# Minibinder mutations against a Virgibacillus phage head-tail connector protein

Target sequence: MEVTEVKNILNNQNIDEGYLSTAIPLFIDYANNYCNQSYEANELPGGVKVFVAKACEYNMQKVGLKSFRMGEVSYSYETDFPKTLKDYLKPYRRVGFN

Starting binder: QSYEEKLRKISRNHRRNLRKLLRKLEAARKQNAEDVAKDPNSKDAQLSRFAVKILRIIIGMQNGFHAEDLLILAEEEARAQ

Computed backbone of the complex, before any changes:
Amino acid sequence: MEVTEVKNILNNQNIDEGYLSTAIPLFIDYANNYCNQSYEANELPGGVKVFVAKACEYNMQKVGLKSFRMGEVSYSYETDFPKTLKDYLKPYRRVGFN
Amino acid sequence: QSYEEKLRKISRNHRRNLRKLLRKLEAARKQNAEDVAKDPNSKDAQLSRFAVKILRIIIGMQNGFHAEDLLILAEEEARAQ
Repeated sequence: MEVTEVKNILNNQNIDEGYLSTAIPLFIDYANNYCNQSYEANELPGGVKVFVAKACEYNMQKVGLKSFRMGEVSYSYETDFPKTLKDYLKPYRRVGFN
Repeated sequence: QSYEEKLRKISRNHRRNLRKLLRKLEAARKQNAEDVAKDPNSKDAQLSRFAVKILRIIIGMQNGFHAEDLLILAEEEARAQ
């Protein structure tokens, strides 16, 4: 999943690319662990791509990438994602110990 | 599959997944230590700290799912008795 793909899904071309380059692999790892899957970054299902893009957006909104903040990026990581965001991954989750 | 076989499979899968995540976490912690040593307030230090924290969340989630798998397996065994 490429930086430009996230920007297009979110309809936001002003997102910091350094942030996205760090965040995208991490949220793919999150999704694979949630789903118990081994999706490759270039072969993600569409719903997993939506999760990754929205996770990037959610984390930005919590850390003040909104326009009222002066020149500093701060990331909040104290809690897991809300249920509504994780629900995008539920259809891809393999259940149990198989 | 017997209960013991399922239990071994769950344990093996958990160890494999956890080992991979712990290697990533150690690499991220090392990178963050280097970034902080250069400049604790840099964007690089902020991003590597972010990576460490997200990996810790992922590890916690993996441990939670392992506990759920064990509970499901134990409940299935109890019903088979």

All structures and binding effects here were computed rather than measured, and could be mistaken.

## Trial 1

The binder bearing aspartate in place of Asn41 and threonine in place of Ile58 was predicted to stick to the target better than the starting design. Loop position 41 made no lasting contact in either form. On helix 2, Ile58 had lain against target Asp29, Tyr30 and Asn33, while Thr58 kept only Tyr30. A smaller, more polar side chain may suit those polar neighbours, though neither mutation was tested alone. Both were kept in the incumbent, the best design so far.

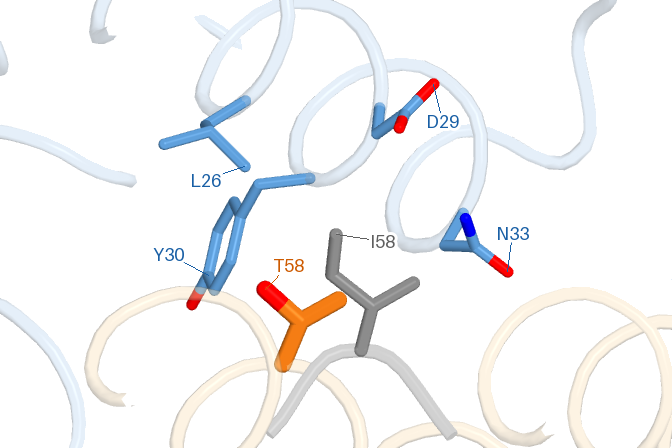
Threonine (new, orange) in place of Ile58 (old, gray), with target Leu26, Asp29, Tyr30 and Asn33 in blue. Only one of the repeated predictions is pictured each time, with dashes for its possible hydrogen bonds; the discussion ignores those that don't recur across predictions.

## Trial 2

Aspartate in place of Asn17 was predicted to reduce affinity compared with the incumbent. On helix 1, Asn17 had grazed target Asn33 and Asn36, whereas the aspartate grazed Ser38. The binder shifted, and its Lys6, Lys9 and Ile10 lost contacts with target Phe97 and Val95, which may explain the decline. Asn17 stayed.

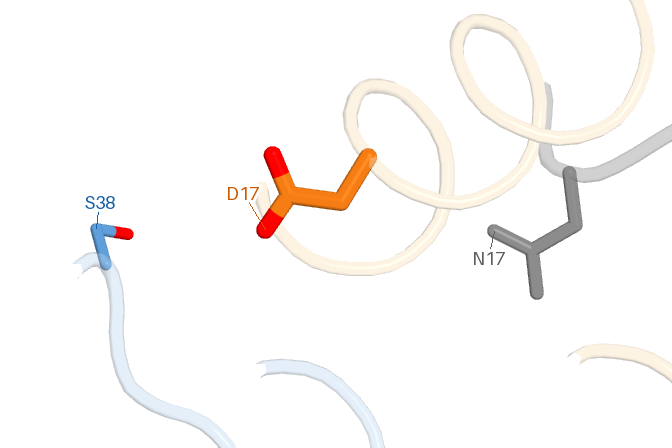
Aspartate in place of Asn17 near target Ser38, with the old binder superimposed on the new pose.

## Trial 3

Histidine in place of Lys43, with glutamate in place of Gln62, left the binder about as potent as the incumbent in the prediction. Lys43's salt bridge to target Asp16 dwindled to a light touch, and position 62 lost its faint contact with target Asn33. The binder moved, trading helix 1 contacts with target Val95 and Phe97 for hydrogen bonds to target Asn36, Gln37 and Ser38, perhaps an even exchange. Neither mutation was kept.

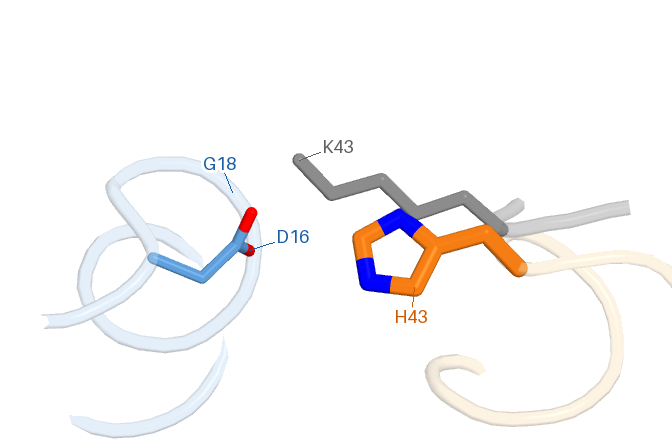
Histidine in place of Lys43, with target Asp16 and Gly18.

## Trial 4

With arginine in place of Gly60, the binder was predicted to hold the target more tightly than the incumbent did. The glycine, on helix 2, had made no stable contact, but the long arginine hydrogen-bonded to the backbone of target Glu78. That reach may account for the gain, as may arginine's greater preference for helices. The mutation joined the incumbent.

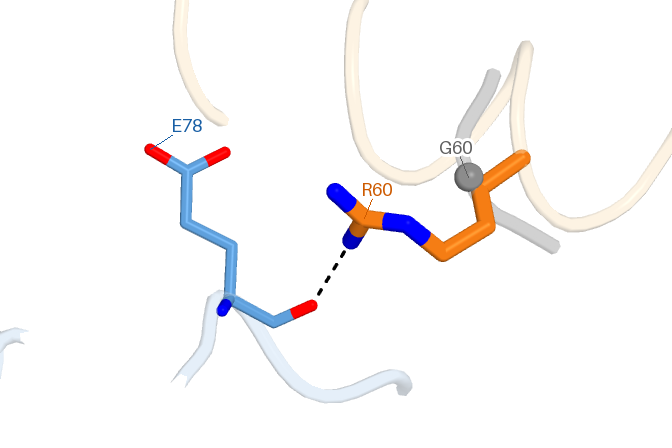
Arginine in place of Gly60, with target Glu78.

## Trial 5

Alanine in place of Gly64 was predicted to preserve the incumbent's affinity. Neither residue engaged the target. Binder Gln1, Ile72 and Glu76 picked up contacts with target Phe97, without evident benefit. Gly64 stayed.

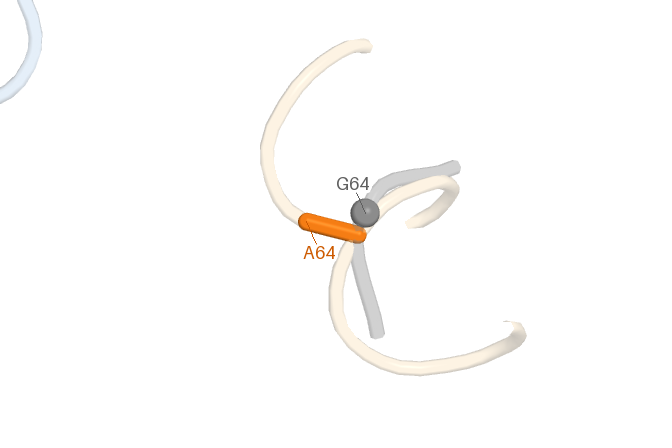
Alanine in place of Gly64, with no target residue near enough to show.

## Trial 6

Tyrosine in place of Lys9, with methionine in place of Phe65, gave a binder about equal to the incumbent in predicted potency. Tyr9 retained the lysine's contact with target Phe97 and added Gly96. Met65 rested on target Tyr34 and Arg93, as the phenylalanine had, suggesting that an aromatic ring was unnecessary there. Neither mutation was kept.

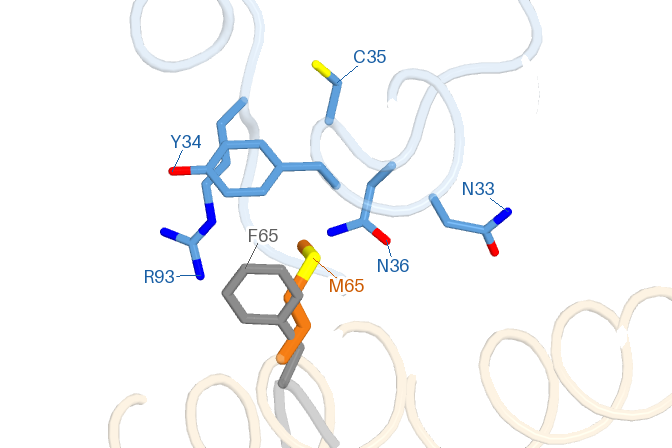
Methionine in place of Phe65, with target residues including Tyr34 and Arg93.

## Trial 7

The binder bearing glutamine in place of Ile54 was predicted to bind less well than the incumbent. Ile54 had nestled against target Leu26, Phe27 and Phe81. Glutamine lost Phe81, and binder Asn13 lost its hydrogen bond to target Asn36. A polar amide probably fitted poorly in this oily patch, where it would shed water with little in return. Ile54 stayed.

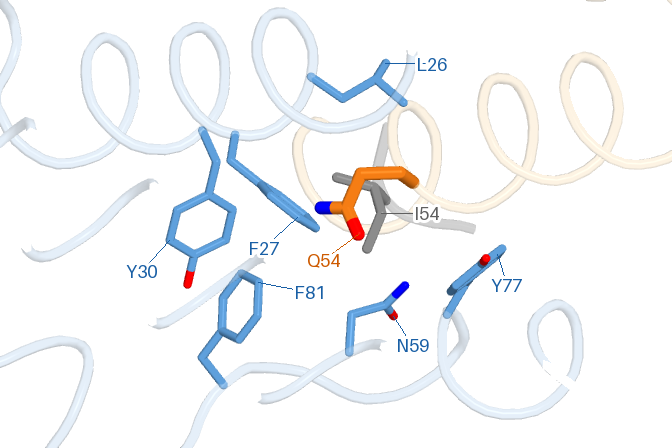
Glutamine in place of Ile54, with target residues including Leu26, Phe27 and Phe81.

## Trial 8

Leucine in place of both Asn13 and Ile57 was predicted to lower affinity relative to the incumbent. Leu13 still touched target Asn36, but its side chain could not form the asparagine's hydrogen bond. Position 57 moved its contact from target Glu78 to Thr79 and Asp80. Either change could have been responsible, and both were dropped.

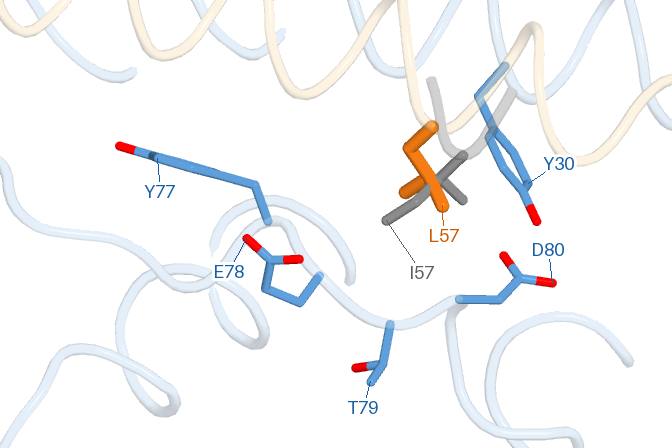
Leucine in place of Ile57, with target Tyr30 and Tyr77 through Asp80.

## Trial 9

Valine in place of Phe65 made the binder more potent than the incumbent, according to the prediction. Valine kept the contact with target Tyr34 and gave up Arg93, while binder Leu73 gained a contact with target Phe97. Since the longer methionine had brought no gain in its paired trial, a compact side chain may have let this end of helix 2 settle better. Val65 was carried forward.

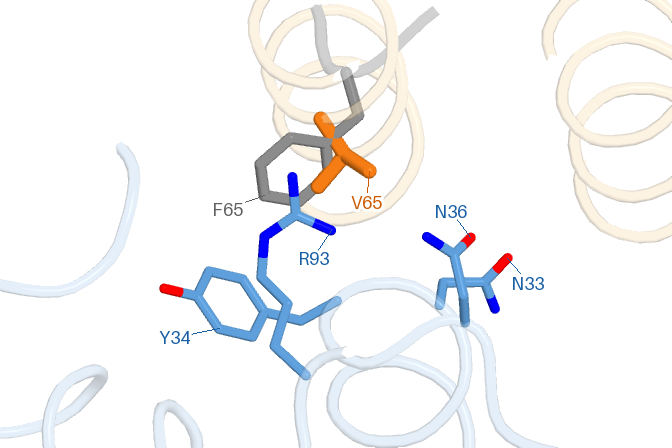
Valine in place of Phe65, with target Asn33, Tyr34, Asn36 and Arg93.

## Trial 10

With lysine in place of Arg56, the binder was expected to stick about as well as the incumbent. Arg56 had leaned on target Glu78 and formed a salt bridge with it. Lysine made no lasting contact, and binder Ile57 also lost touch with Glu78, so the bridge apparently contributed little. Arg56 stayed.

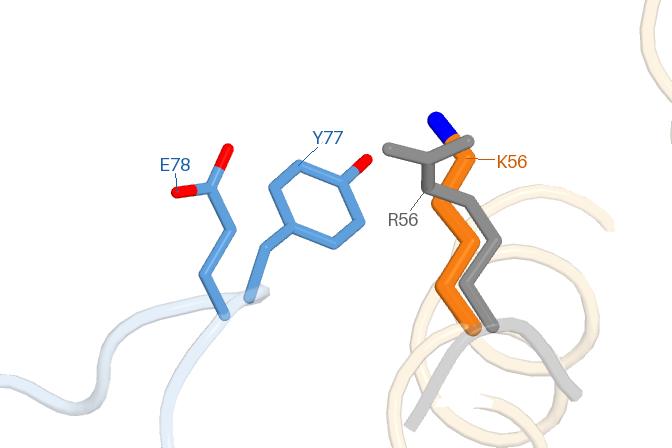
Lysine in place of Arg56, with target Tyr77 and Glu78.

## Trial 11

Isoleucine in place of Leu21, with glutamate in place of Lys53, was predicted to leave the incumbent's affinity about unchanged. Ile21 met target Asn33 just as leucine had. Lys53 had only brushed target Ser74 and Glu78, whereas Glu53 lay against Tyr75. Binder Arg56 again lost its salt bridge, with no evident net cost. Neither mutation was kept.

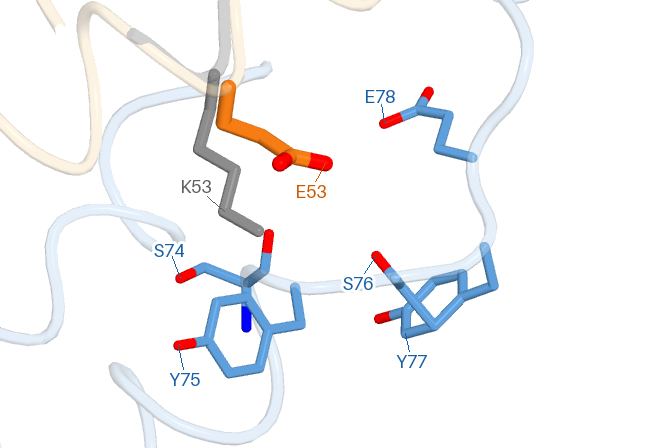
Glutamate in place of Lys53, with target Ser74 through Glu78.

## Trial 12

Asparagine in place of both Gln62 and Glu76 left predicted potency level with the incumbent's. Before and after, position 62 only skimmed target Asn33, and position 76 target Phe97. Such marginal contacts probably had little to gain or lose. The incumbent stood.

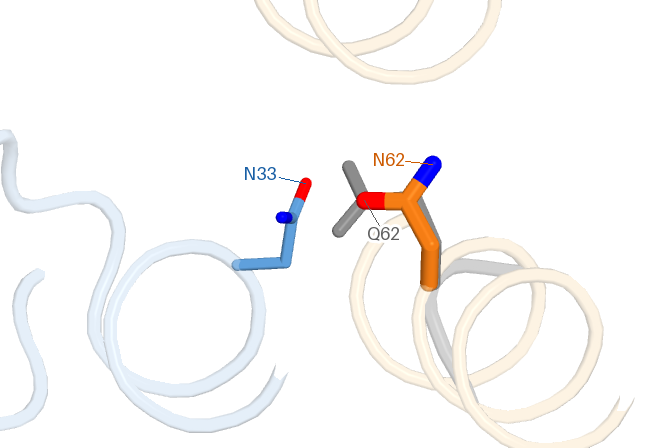
Asparagine in place of Gln62, with target Asn33.

## Trial 13

The binder bearing valine in place of Leu47 and proline in place of Met61 was predicted to bind far more weakly than the incumbent. Position 47 exchanged target Tyr19 for Thr22. Met61 had spanned target Tyr30, Asn33, Tyr34 and Asp80, and proline held none of them. The binder shifted, pulling its Lys6 and Ile10 off target Phe97. Proline disrupts helical hydrogen bonding and was the likelier cause, although neither mutation was isolated. Both were dropped.

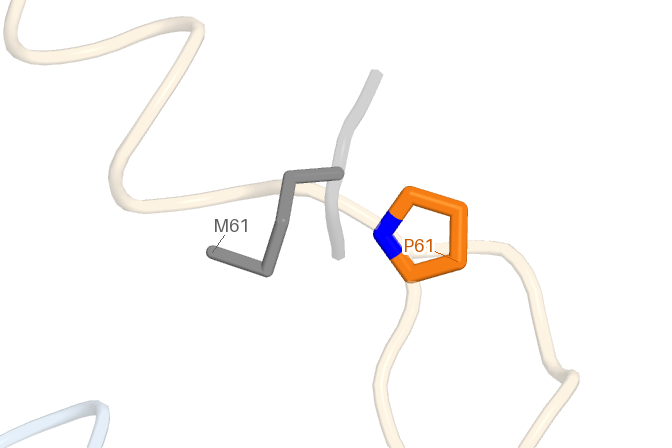
Proline in place of Met61, with the old binder superimposed on the new pose and no target residue near enough to show.

## Trial 14

Leucine in place of Ile57, this time alone, was predicted to reduce affinity compared with the incumbent. Isoleucine had touched target Glu78 and Phe81, and leucine kept Phe81 but exchanged Glu78 for Tyr30 and Asp80. The contacts gave no clear reason for the loss, though isoleucine's branching near the backbone may fit better. This mutation could thus have contributed to the decline in trial 8. Ile57 stayed.

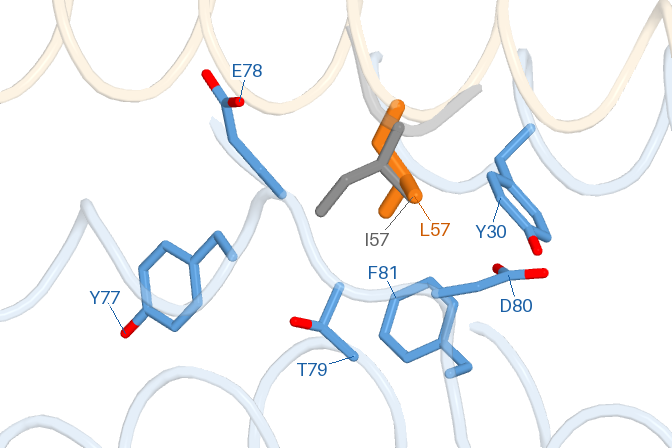
Leucine in place of Ile57, with target residues including Tyr30, Glu78, Asp80 and Phe81.

## Trial 15

Tyrosine in place of Met61 rendered the binder far less potent than the incumbent in the prediction. It kept target Tyr34 but lost Tyr30, Asn33 and Asp80. Flexible methionine could presumably follow a surface that neither a bulky, rigid ring nor proline could match. Met61 stayed.

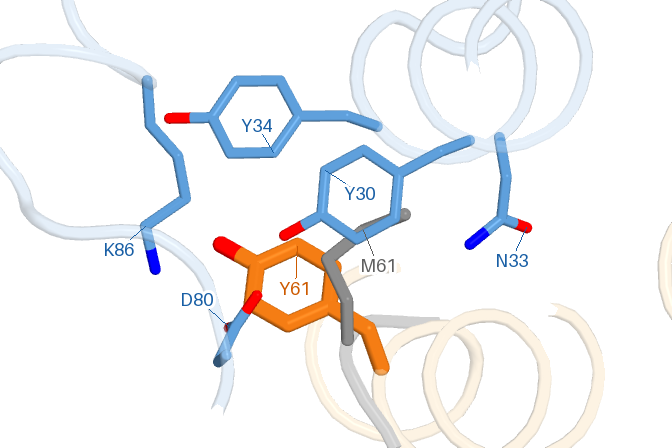
Tyrosine in place of Met61, with target Tyr30, Asn33, Tyr34, Asp80 and Lys86.

## Trial 16

With phenylalanine in place of Ile72, the binder was predicted to stick about as well as the incumbent. The ring retained target Val95 and reached Phe97, but binder Leu73 lost its own contact with Phe97. One hydrophobic contact seems to have replaced another. Ile72 stayed.

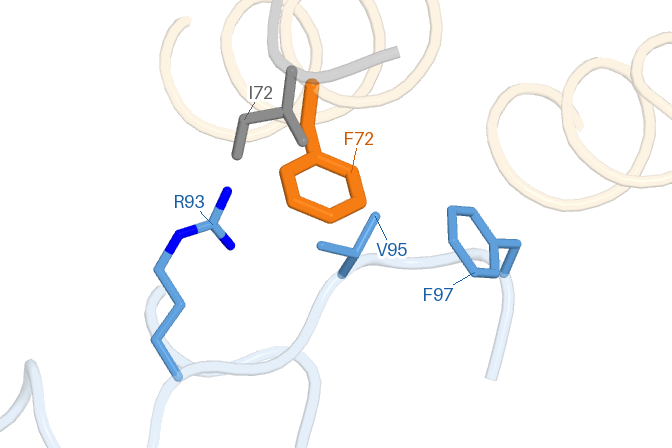
Phenylalanine in place of Ile72, with target Arg93, Val95 and Phe97.

## Trial 17

Isoleucine in place of Lys53 was predicted to maintain the incumbent's affinity. It sat against target Tyr77, whereas lysine had only grazed Ser74 and Glu78. With positive, negative and nonpolar residues all faring alike, position 53 appeared tolerant. Lys53 stayed.

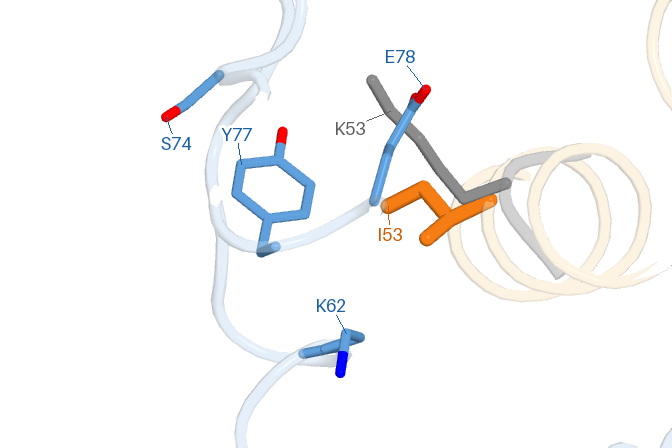
Isoleucine in place of Lys53, with target Lys62, Ser74, Tyr77 and Glu78.

## Trial 18

Glutamate in place of Leu21, with tyrosine in place of Glu76, left the binder far below the incumbent in predicted potency. Leu21 had rested on target Asn33, and Glu76 had brushed target Phe97. The variant could not be placed reliably, so its contacts were unknown. Repulsion between Glu21 and nearby target Asp29 was plausible, but the tyrosine could not be ruled out. Both were dropped.

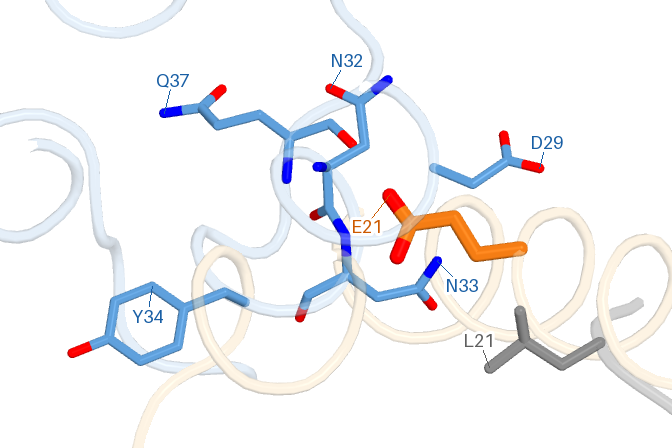
Glutamate in place of Leu21, superimposed on the earlier design's pose, with target residues including Asp29 and Asn33.

## Trial 19

The binder bearing glycine in place of Leu47 and lysine in place of Glu76 was predicted to bind far worse than the incumbent. Again, no dependable placement emerged. Glycine removed the side chain that had met target Tyr19 and may have loosened helix 2, while lysine reversed the charge at a position only marginally touching target Phe97. Their effects could not be separated, and neither was kept.

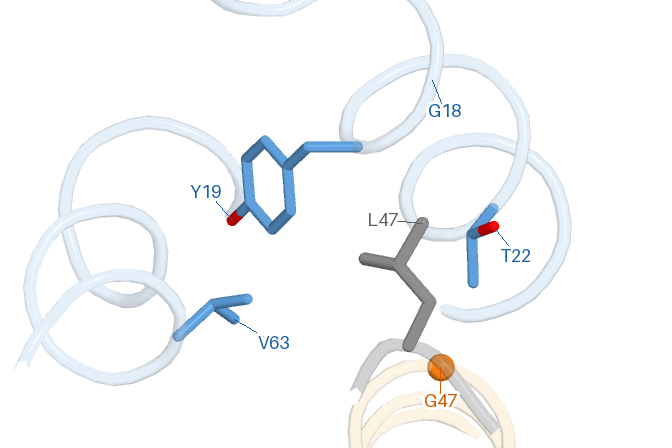
Glycine in place of Leu47, superimposed on the earlier design's pose, with target Gly18, Tyr19, Thr22 and Val63.

## The final design

The best design came from trial 9 and carried Asp41, Thr58, Arg60 and Val65. It was predicted to bind far better than the starting design, with a confidently modelled interface.

Final binder: QSYEEKLRKISRNHRRNLRKLLRKLEAARKQNAEDVAKDPDSKDAQLSRFAVKILRITIRMQNGVHAEDLLILAEEEARAQ

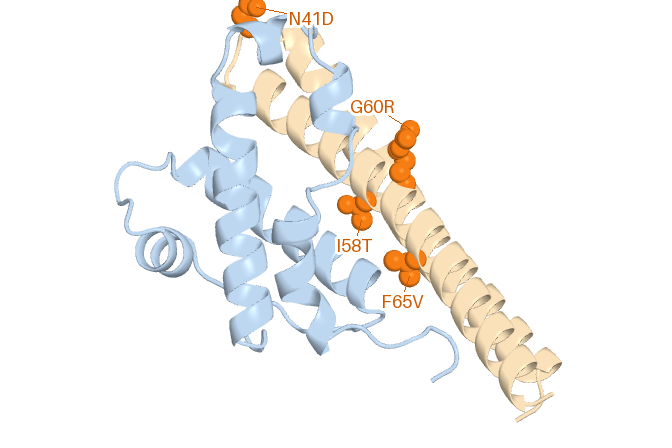
The final complex, with the target in pale blue, the binder in pale orange and the side chains that differ from the start as orange spheres.

## What the target wants

The predictions favored a hydrophobic face on binder helix 2. Leu47 met target Tyr19, and Ala51, Ile54 and Leu55 covered target Leu26. Binder Phe50, never mutated, lay among target residues including Tyr19, Leu26, Phe27 and Phe68. Shape mattered too: the preferred choices were isoleucine at 57, flexible methionine at 61 and compact valine at 65. Threonine at 58 helped only in a trial shared with Asp41. Arginine was favored over glycine at 60, although its hydrogen bond did not show as a steady contact in the final model.

At one end of the interface, binder Lys6, Lys9, Ile10, Ile72 and Leu73 supplied nonpolar surface to target Val95 and Phe97. Among the polar contacts, binder Asn13 hydrogen-bonded to target Asn36, and binder Lys24, Lys43, Arg56 and Asp69 paired with target Asp29, Asp16, Glu78 and Arg93, respectively. The bridges from 43 and 56 appeared dispensable, and binder positions 9, 53, 62, 64 and 72 tolerated the changes tried.

The predictions disfavored aspartate at binder position 17, glutamine at 54, leucine at 57 and especially tyrosine at 61. On the less certain evidence of paired mutations, they also argued against proline at 61, glutamate at 21 and glycine at 47.